A binder for this type II toxin-antitoxin system HicA family toxin, from an unclassified Acidovorax, must cover a chemically mixed surface. Arginines, lysines and histidines lie among a few small hydrophobic groups, so the binder has to accommodate charge while fitting closely against the nonpolar patches. All structures and effects described here are unverified predictions of a structural model, not measurements.

Target sequence: MKHCRLAFKQLKEELPELQITRLRQKKHLVYELRLGDVVRHLAVSVSPKNYDHATIRVVREAKQLLGITK

Starting minibinder: SRARIALTVDLIDLAVSSILEDIPEDADEDGDADDYADVLEIHVGNITSVASARVARSIRRLARKVLRAKSIRRFKRRLRRFAREARRVVLSQ

In silico complex, binder last:
Amino acid sequence: MKHCRLAFKQLKEELPELQITRLRQKKHLVYELRLGDVVRHLAVSVSPKNYDHATIRVVREAKQLLGITK
Amino acid sequence: SRARIALTVDLIDLAVSSILEDIPEDADEDGDADDYADVLEIHVGNITSVASARVARSIRRLARKVLRAKSIRRFKRRLRRFAREARRVVLSQ
């Protein structure tokens, strides 16, 4: 999933301590996001219609889950 | 605290917007919503991990109504209602 690889590359650059673990795959991929003591689960669509928007969306949603607004 | 309340509301809003964005515009409205219900359960887990125990119980109860929807049409309607009701529960604490 190229949009996931690109999004997670950007997320790790911005949050070097972020740990990302894939939990399962179906119509949605589910990842565990661990930043320090904070653990959240991210669901990502397997088949995005717009690849550039999909990458940006994954980054935005991960940050929202982790309580990072900027 | 205010920060916890704000994050809880943000996670509710995220759940609703994310799931609705994933449903295709040309989806069969009478089709089953099982895959999106599974995603809602993921989001409910995130929301309830932040919320107080009492609020978390209320949110799970409200989410159960959405998870019972048998069609995408009903799922979308109930998900929007969930957004309003869950936000009200969080903001009234």
């Amino acid at each position: 999933m190229k949009h996931c690889r690109l999004a997670f590359k950007q997320l790790k650059e911005e949050l070097p301590e972020l740990q990302i673990t894939r939990l399962r795959q179906k119509k949605h991929l589910v990842y565990e996001l661990r930043l320090g003591d904070v653990v959240r689960h991210l669901a990502v669509s397997v088949s995005p219609k717009n690849y550039d928007h999909a990458t940006i969306r994954v980054v935005r949603e991960a940050k929202q889950l982790l309580g990072i607004t900027k | 605290s205010r920060a916890r309340i704000a994050l809880t509301v943000d996670l509710i809003d995220l759940a609703v917007s994310s799931i609705l964005e994933d449903i295709p515009e040309d989806a069969d409205e009478d089709g089953d919503a099982d895959d999106y219900a599974d995603v809602l359960e993921i989001h409910v887990g995130n929301i309830t991990s932040v919320a107080s125990a009492r609020v978390a119980r209320s949110i799970r109860r409200l989410a159960r109504k959405v998870l019972r929807a048998k069609s995408i049409r009903r799922f979308k309607r109930r998900l929007r209602r969930f957004a309003r009701e869950a936000r009200r529960v969080v903001l009234s604490q």

The 93-residue binder meets the target with two helices. On its first, Leu11 and Leu14 lie against target Leu65, while Ser18, Glu21 and Asp22 engage target Arg57. On its second, Val39, Ile42 and Asn46 reach target strands and a loop. Every swap is in the binder. Each mutant is compared with the reference, the best design so far, and its swaps are discarded unless it becomes the new reference.

## Positions 24 and 34

In the model, Pro24→Asp with Asp34→Ser renders the binder stickier toward the target. Pro24, in the first helix, only grazes target Lys49, and neither new residue makes a lasting contact. Binder Glu21 no longer sits near the like charge of target Glu61, but the contacts otherwise explain little. This mutant becomes the reference.

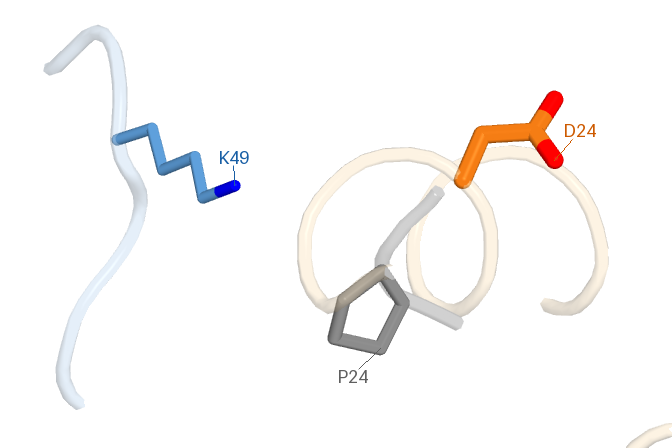
Pro24→Asp near target Lys49, with the old side chain gray, the new one orange and target residues blue. Each close-up shows one of several predicted models, with close polar atoms joined by dashes; the text counts only contacts that most of the models share.

## Positions 21 and 35

With Glu21→Tyr and Asp35→Trp in the binder, predicted affinity roughly holds. Tyr21 still rests on target Arg57 but gives up the salt bridge. Trp35 keeps the contact with target Lys27 and adds packing and a hydrogen bond to target His28, which binder Asp22 and Tyr36 release. Gains and losses may cancel.

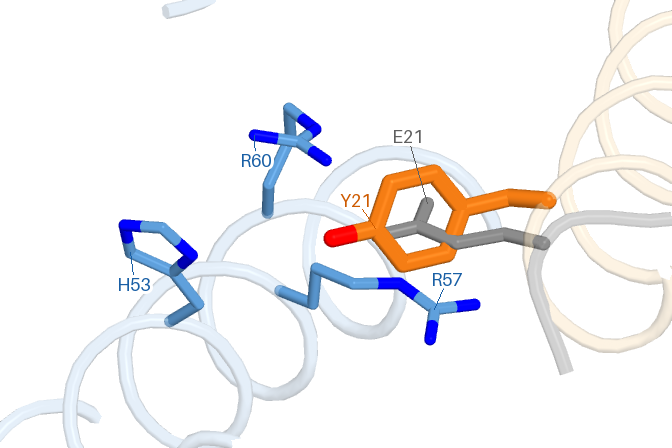
Glu21→Tyr with target His53, Arg57 and Arg60.

## Positions 11 and 14

There is reason to expect that Leu11→Val with Leu14→Tyr makes binding much weaker. Both leucines cover target Leu65, and Leu14 also meets target Glu61 and Gln64. The mutant yields no reliable bound structure. Shortening one side chain while enlarging its neighbor plausibly spoils the fit, though either could be responsible.

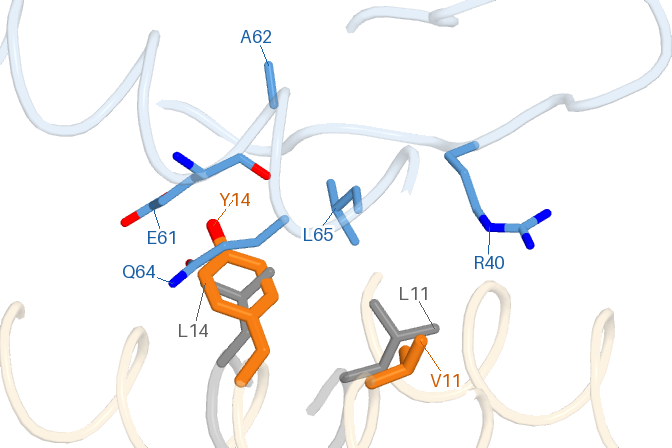
Leu11→Val and Leu14→Tyr with target Arg40, Glu61, Gln64 and Leu65.

## Positions 7 and 46

Carrying Leu7→Ile and Asn46→Arg, the binder is predicted to attach far less firmly. Leu7 is peripheral, whereas Asn46 nestles against target Arg40, His41 and Leu65 and hydrogen-bonds to the His41 backbone. The model cannot place this mutant with confidence. A long cation beside target Arg40 is a likely, though untested, cause.

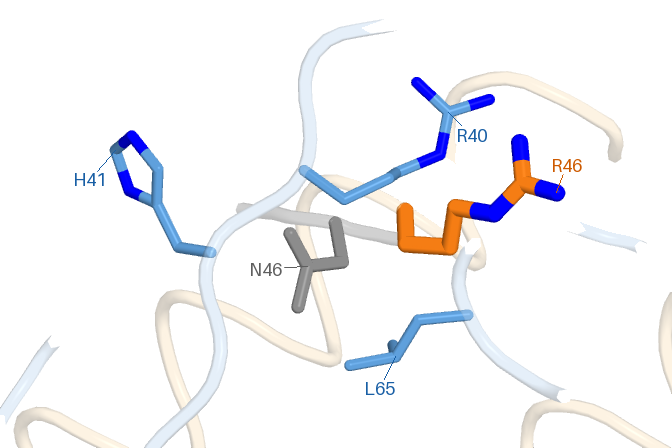
Asn46→Arg with target Arg40, His41 and Leu65.

## Positions 18 and 39

Ser18→Gly with Val39→Asn is expected to lower affinity sharply. Gly18 retains the backbone hydrogen bond to target Arg57, but the serine hydroxyl's bonds to target Arg57 and Glu61 disappear. Asn39 hydrogen-bonds to target His28 yet abandons target Ala43, which valine covers. Either loss could matter, as could glycine's tendency to loosen helices.

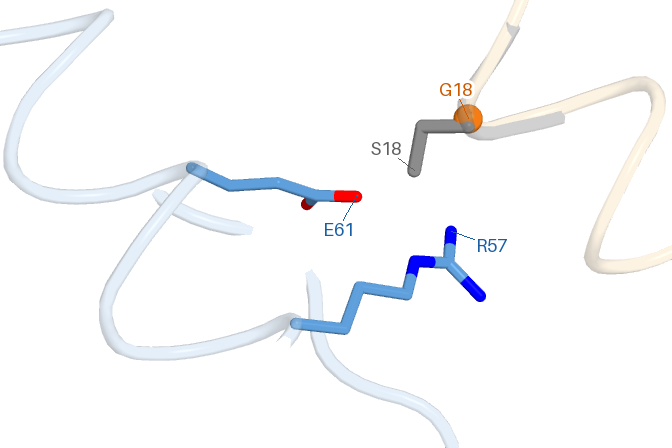
Ser18→Gly with target Arg57 and Glu61.

## Position 39

As a result of Val39→Phe, computed affinity decreases. Like valine, phenylalanine lies against target His28 and Ala43, but binder Tyr36 loses its hold on that histidine. The ring seems too bulky for this spot, suggesting that size matters here as well as hydrophobicity.

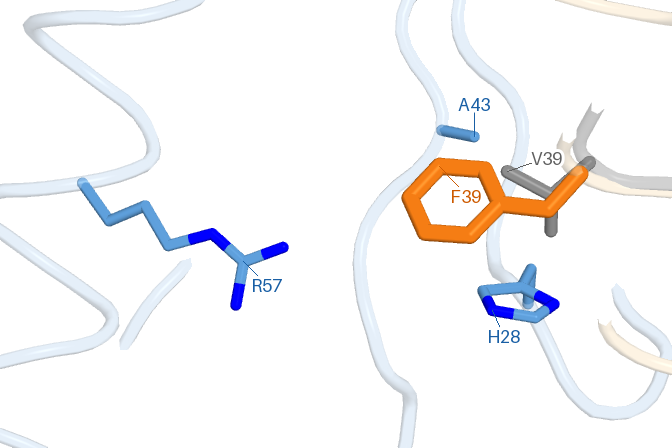
Val39→Phe with target His28, Ala43 and Arg57.

## Positions 11 and 26

Together, Leu11→Lys and Asp26→Pro leave the modelled binder far less sticky. Lys11 still reaches target Leu65 and hydrogen-bonds to the backbone of target Gln64, but brings positive charge close to target Arg40. Pro26 loses a glancing contact with target Lys49. Repulsion may be the cause, although proline could also disturb the first helix.

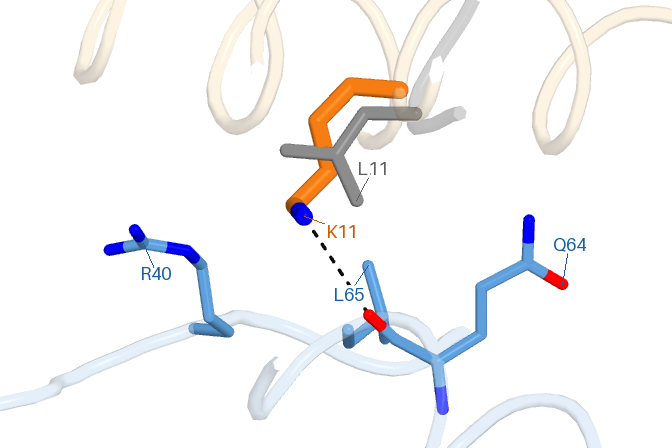
Leu11→Lys with target Arg40, Gln64 and Leu65.

## Positions 16 and 21

When Val16→Leu and Glu21→Asp enter the binder, predicted affinity stays about level. Position 16 makes no lasting target contact with either residue. The shorter Asp21 scarcely reaches target Arg57, losing the packing and salt bridge. As with tyrosine, that bridge appears dispensable, perhaps because other binder residues also engage the arginine.

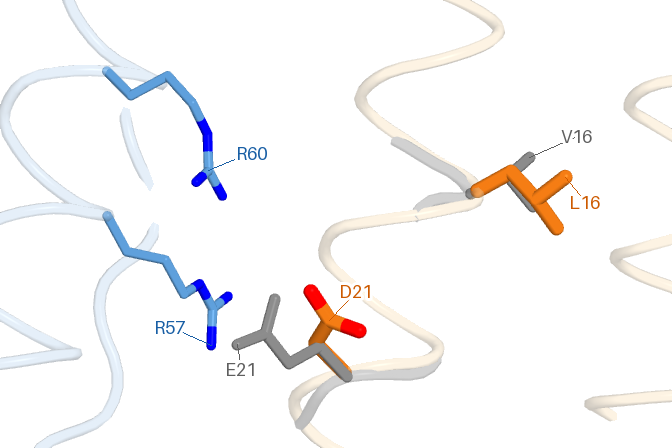
Glu21→Asp and Val16→Leu with target Arg57 and Arg60.

## Positions 26 and 36

Asp26→Asn with Tyr36→Glu can be expected to make binding neither stronger nor weaker. Asn26 brushes target Lys49 just as aspartate does. Glu36 gives up the tyrosine's contact with target His28, and binder Asp22 loses its hydrogen bond there. Neither contact seems essential in this setting.

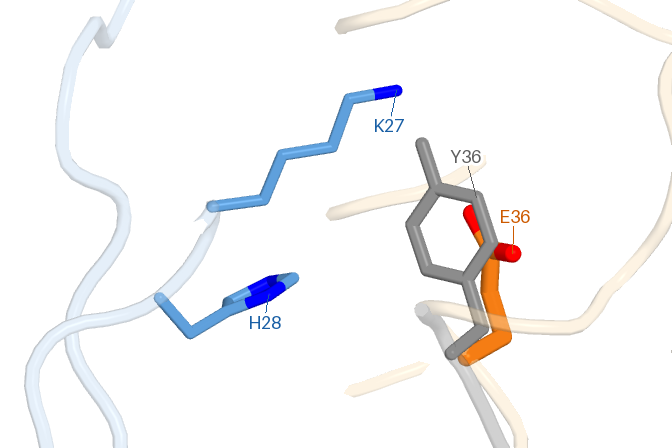
Tyr36→Glu with target Lys27 and His28.

## Positions 7 and 14

Bearing Leu7→Gln and Leu14→His, the binder is predicted to attach about as firmly. Gln7 stays at the margin, near target Arg40. His14 preserves the leucine's packing on target Glu61, Gln64 and Leu65 and adds a hydrogen bond to Gln64, while binder Ser18 loses one to target Arg57. Position 14 can apparently accept a polar ring that covers the same surface.

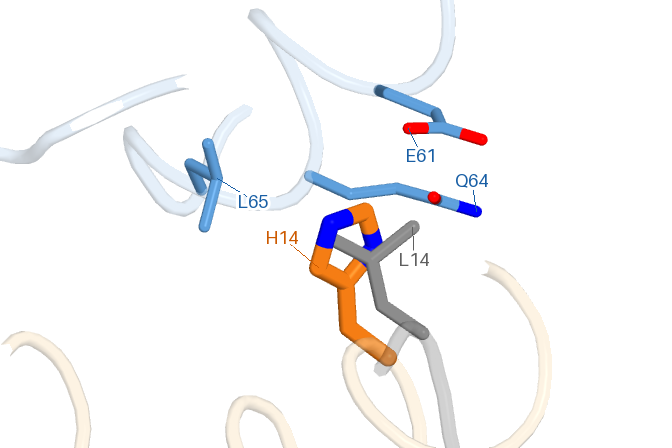
Leu14→His with target Glu61, Gln64 and Leu65.

## Positions 25 and 46

Glu25→Leu with Asn46→His is expected to lower affinity. Leu25 rests on target Arg57 but forfeits the glutamate's salt bridge to it and the contacts with target Lys49. His46 keeps the hydrogen bond to the backbone of target His41, yet both it and binder Leu11 lose target Leu65. Lost charge pairing and looser packing are both plausible causes.

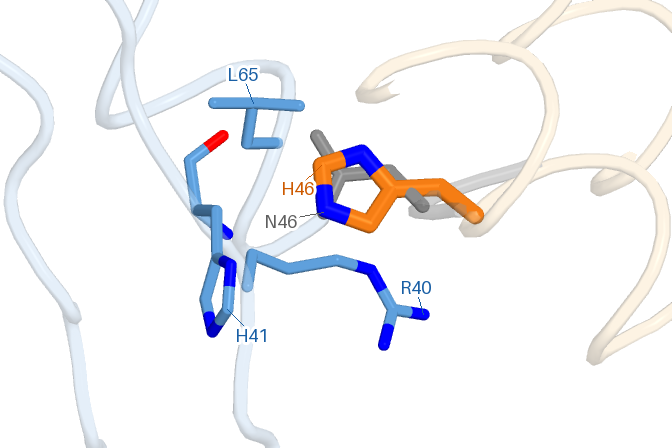
Asn46→His with target Arg40, His41 and Leu65.

## Position 42

Following Ile42→Val, computed affinity increases. Both side chains pack from the second helix onto target Val30 and His41, so the contacts do not explain the gain. Valine, one carbon smaller, may simply sit more comfortably against the strands. This mutant becomes the reference.

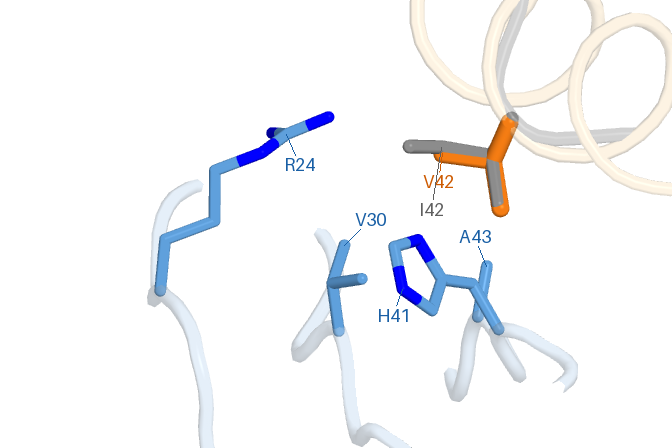
Ile42→Val with target Arg24, Val30, His41 and Ala43.

## Position 36

In the model, Tyr36→Asp renders the binder less sticky. The contact with target His28 vanishes, and binder Glu25 loses its salt bridge to target Arg57. Since the earlier Glu36 mutant tolerates losing the ring, that loss is probably not the whole explanation. Aspartate suits helices less well than glutamate, though the two mutants also differ elsewhere.

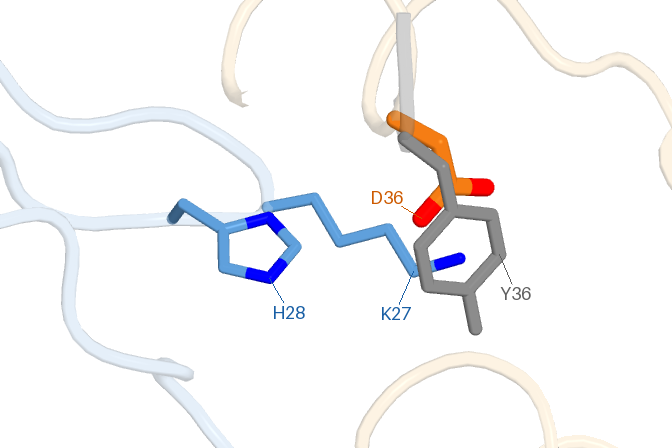
Tyr36→Asp with target Lys27 and His28.

## Position 19

With Ile19→Thr in the binder, predicted affinity holds. Neither residue at this first-helix position keeps contact with the target. The salt bridge between binder Asp38 and target Lys26 also drops out, at no evident cost.

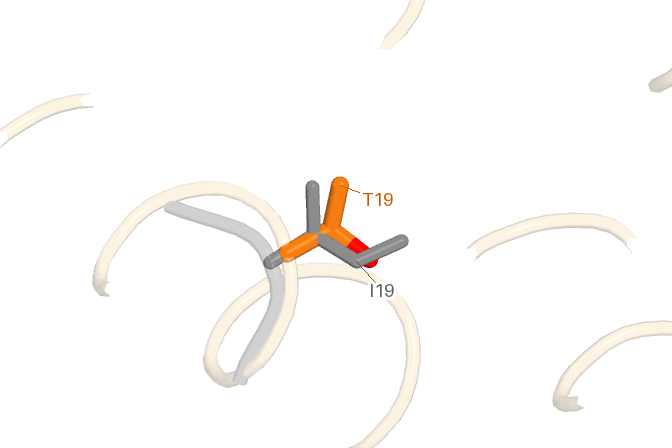
Ile19→Thr, with no target residue close enough to be drawn.

## Position 65

There is reason to expect that Lys65→Arg leaves binding much as it is. The swap preserves a positive charge in the binder's third helix, and neither side chain engages the target.

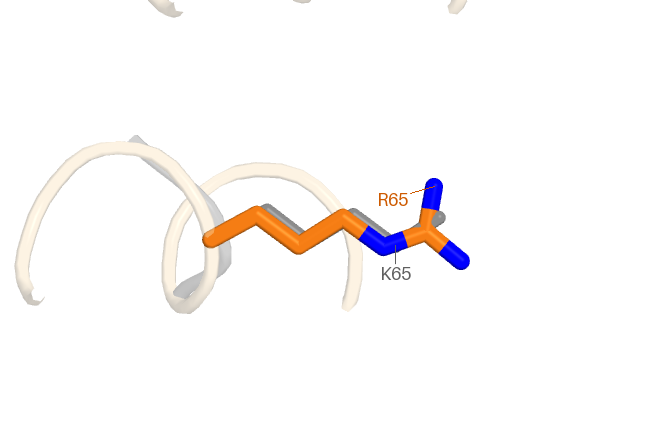
Lys65→Arg, with no target residue close enough to be drawn.

## Positions 11 and 39

Carrying Leu11→Ala and Val39→Leu, the binder is predicted to attach much less firmly. Ala11 no longer reaches target Leu65, and Leu39 keeps target His28 but loses target Ala43. Hydrophobic packing thus erodes on both helices, and a new salt bridge from binder Asp38 to target Arg24 evidently fails to compensate. Each swap's share is unknown.

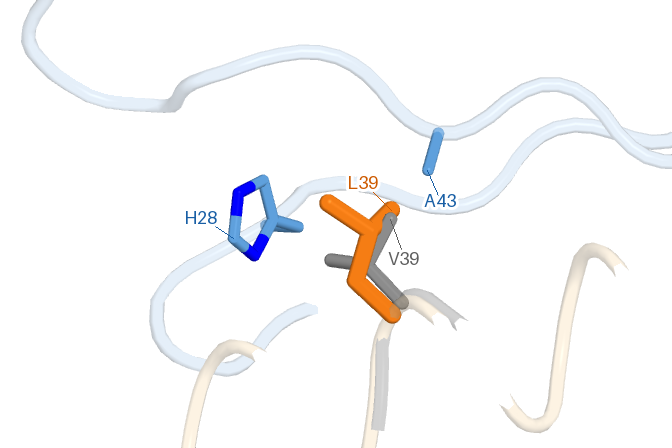
Val39→Leu with target His28 and Ala43.

## Position 38

Asp38→Leu is expected to lower affinity greatly. The aspartate, on the second helix, forms a salt bridge with target Lys26, whereas leucine merely skims target Arg24. Because the Thr19 mutant loses that bridge harmlessly, the broader problem may be replacing an acid with a nonpolar group beside a positively charged surface.

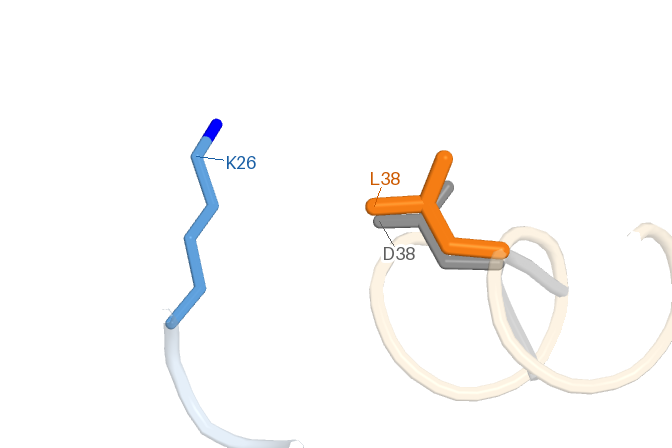
Asp38→Leu with target Lys26.

## Positions 7 and 28

As a result of Leu7→Ala and Asp28→Asn, computed affinity increases. Ala7 withdraws from faint contacts with target Arg40 and Gly67, and position 28, in a loop, has no lasting contact before or after. Elsewhere, binder Glu25 gains a hydrogen bond to target His53, the backbone bond to target Lys49 passes from binder Glu25 to Asp26, and binder Val42 trades target Val30 for Ala43. The binder may be settling differently, but neither swap can be credited alone. This mutant becomes the reference.

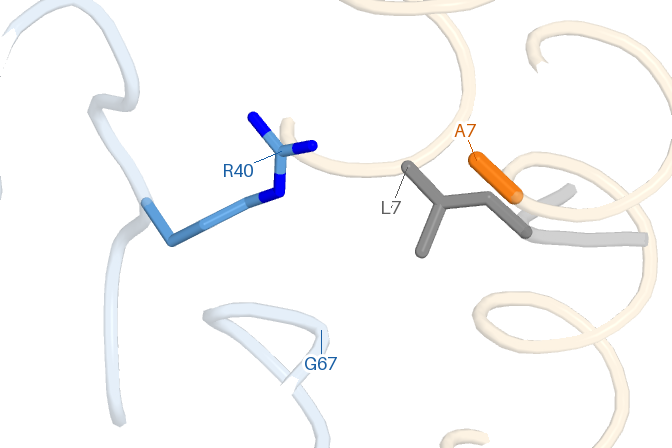
Leu7→Ala with target Arg40 and Gly67.

## Positions 14 and 25

Leu14→Lys with Glu25→Arg makes the modelled binder far less sticky. Lys14 keeps target Gln64 but loses target Glu61 and Leu65. Arg25 replaces a hydrogen bond to target His53 and a salt bridge to target Arg57 with a like charge beside that arginine, which binder Glu21 also releases. Repulsion and lost packing probably both contribute.

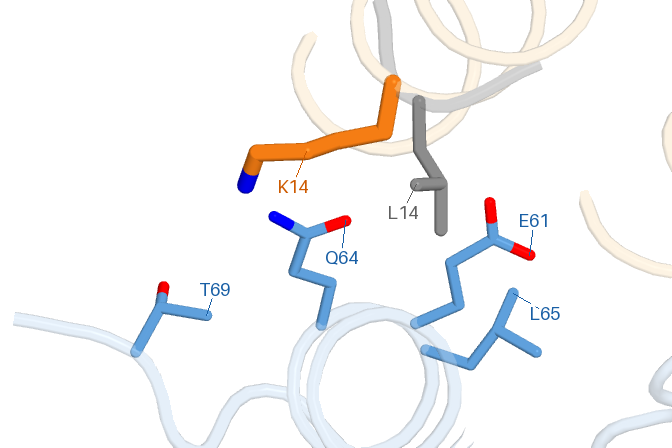
Leu14→Lys with target Glu61, Gln64, Leu65 and Thr69.

## What the target asks of a binder

The best design carries Leu7→Ala, Pro24→Asp, Asp28→Asn, Asp34→Ser and Ile42→Val. It is predicted to bind far more strongly than the starting design, through a confidently modelled interface.

Final sequence: SRARIAATVDLIDLAVSSILEDIDEDANEDGDASDYADVLEVHVGNITSVASARVARSIRRLARKVLRAKSIRRFKRRLRRFAREARRVVLSQ

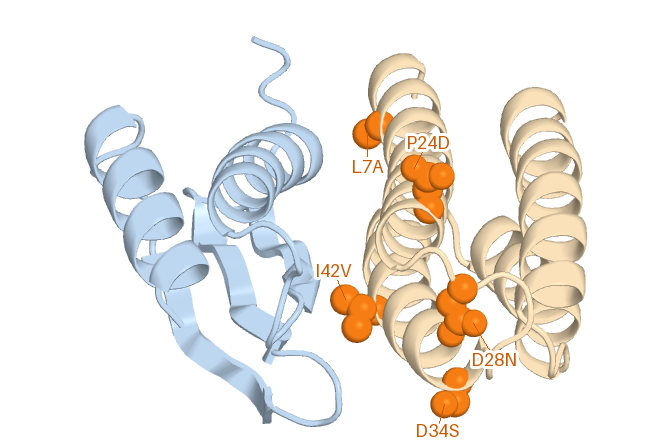
The final complex, with the target pale blue, the binder pale orange and side chains that differ from the start as orange spheres.

On the binder's first helix, the predictions favor leucine at 11 and leucine, or possibly histidine, at 14 to cover target Leu65. They favor Ser18 bridging target Arg57 and Glu61, with acids around that arginine at 21, 22 and 25, though position 21 is forgiving. On the second helix, they favor compact valines at 39 and 42 against target His28, His41 and Ala43, and Asn46 bonded to the backbone of target His41. They also favor keeping Asp38, although its salt bridge is absent from the final model.

The predictions argue against a bulky ring at 39, leucine at 38 and aspartate at 36, each tested alone. Less certainly, since the evidence comes from paired swaps, they argue against shrinking Leu11, removing the Ser18 hydroxyl, enlarging Asn46, or placing positive charge near target Arg40 and Arg57.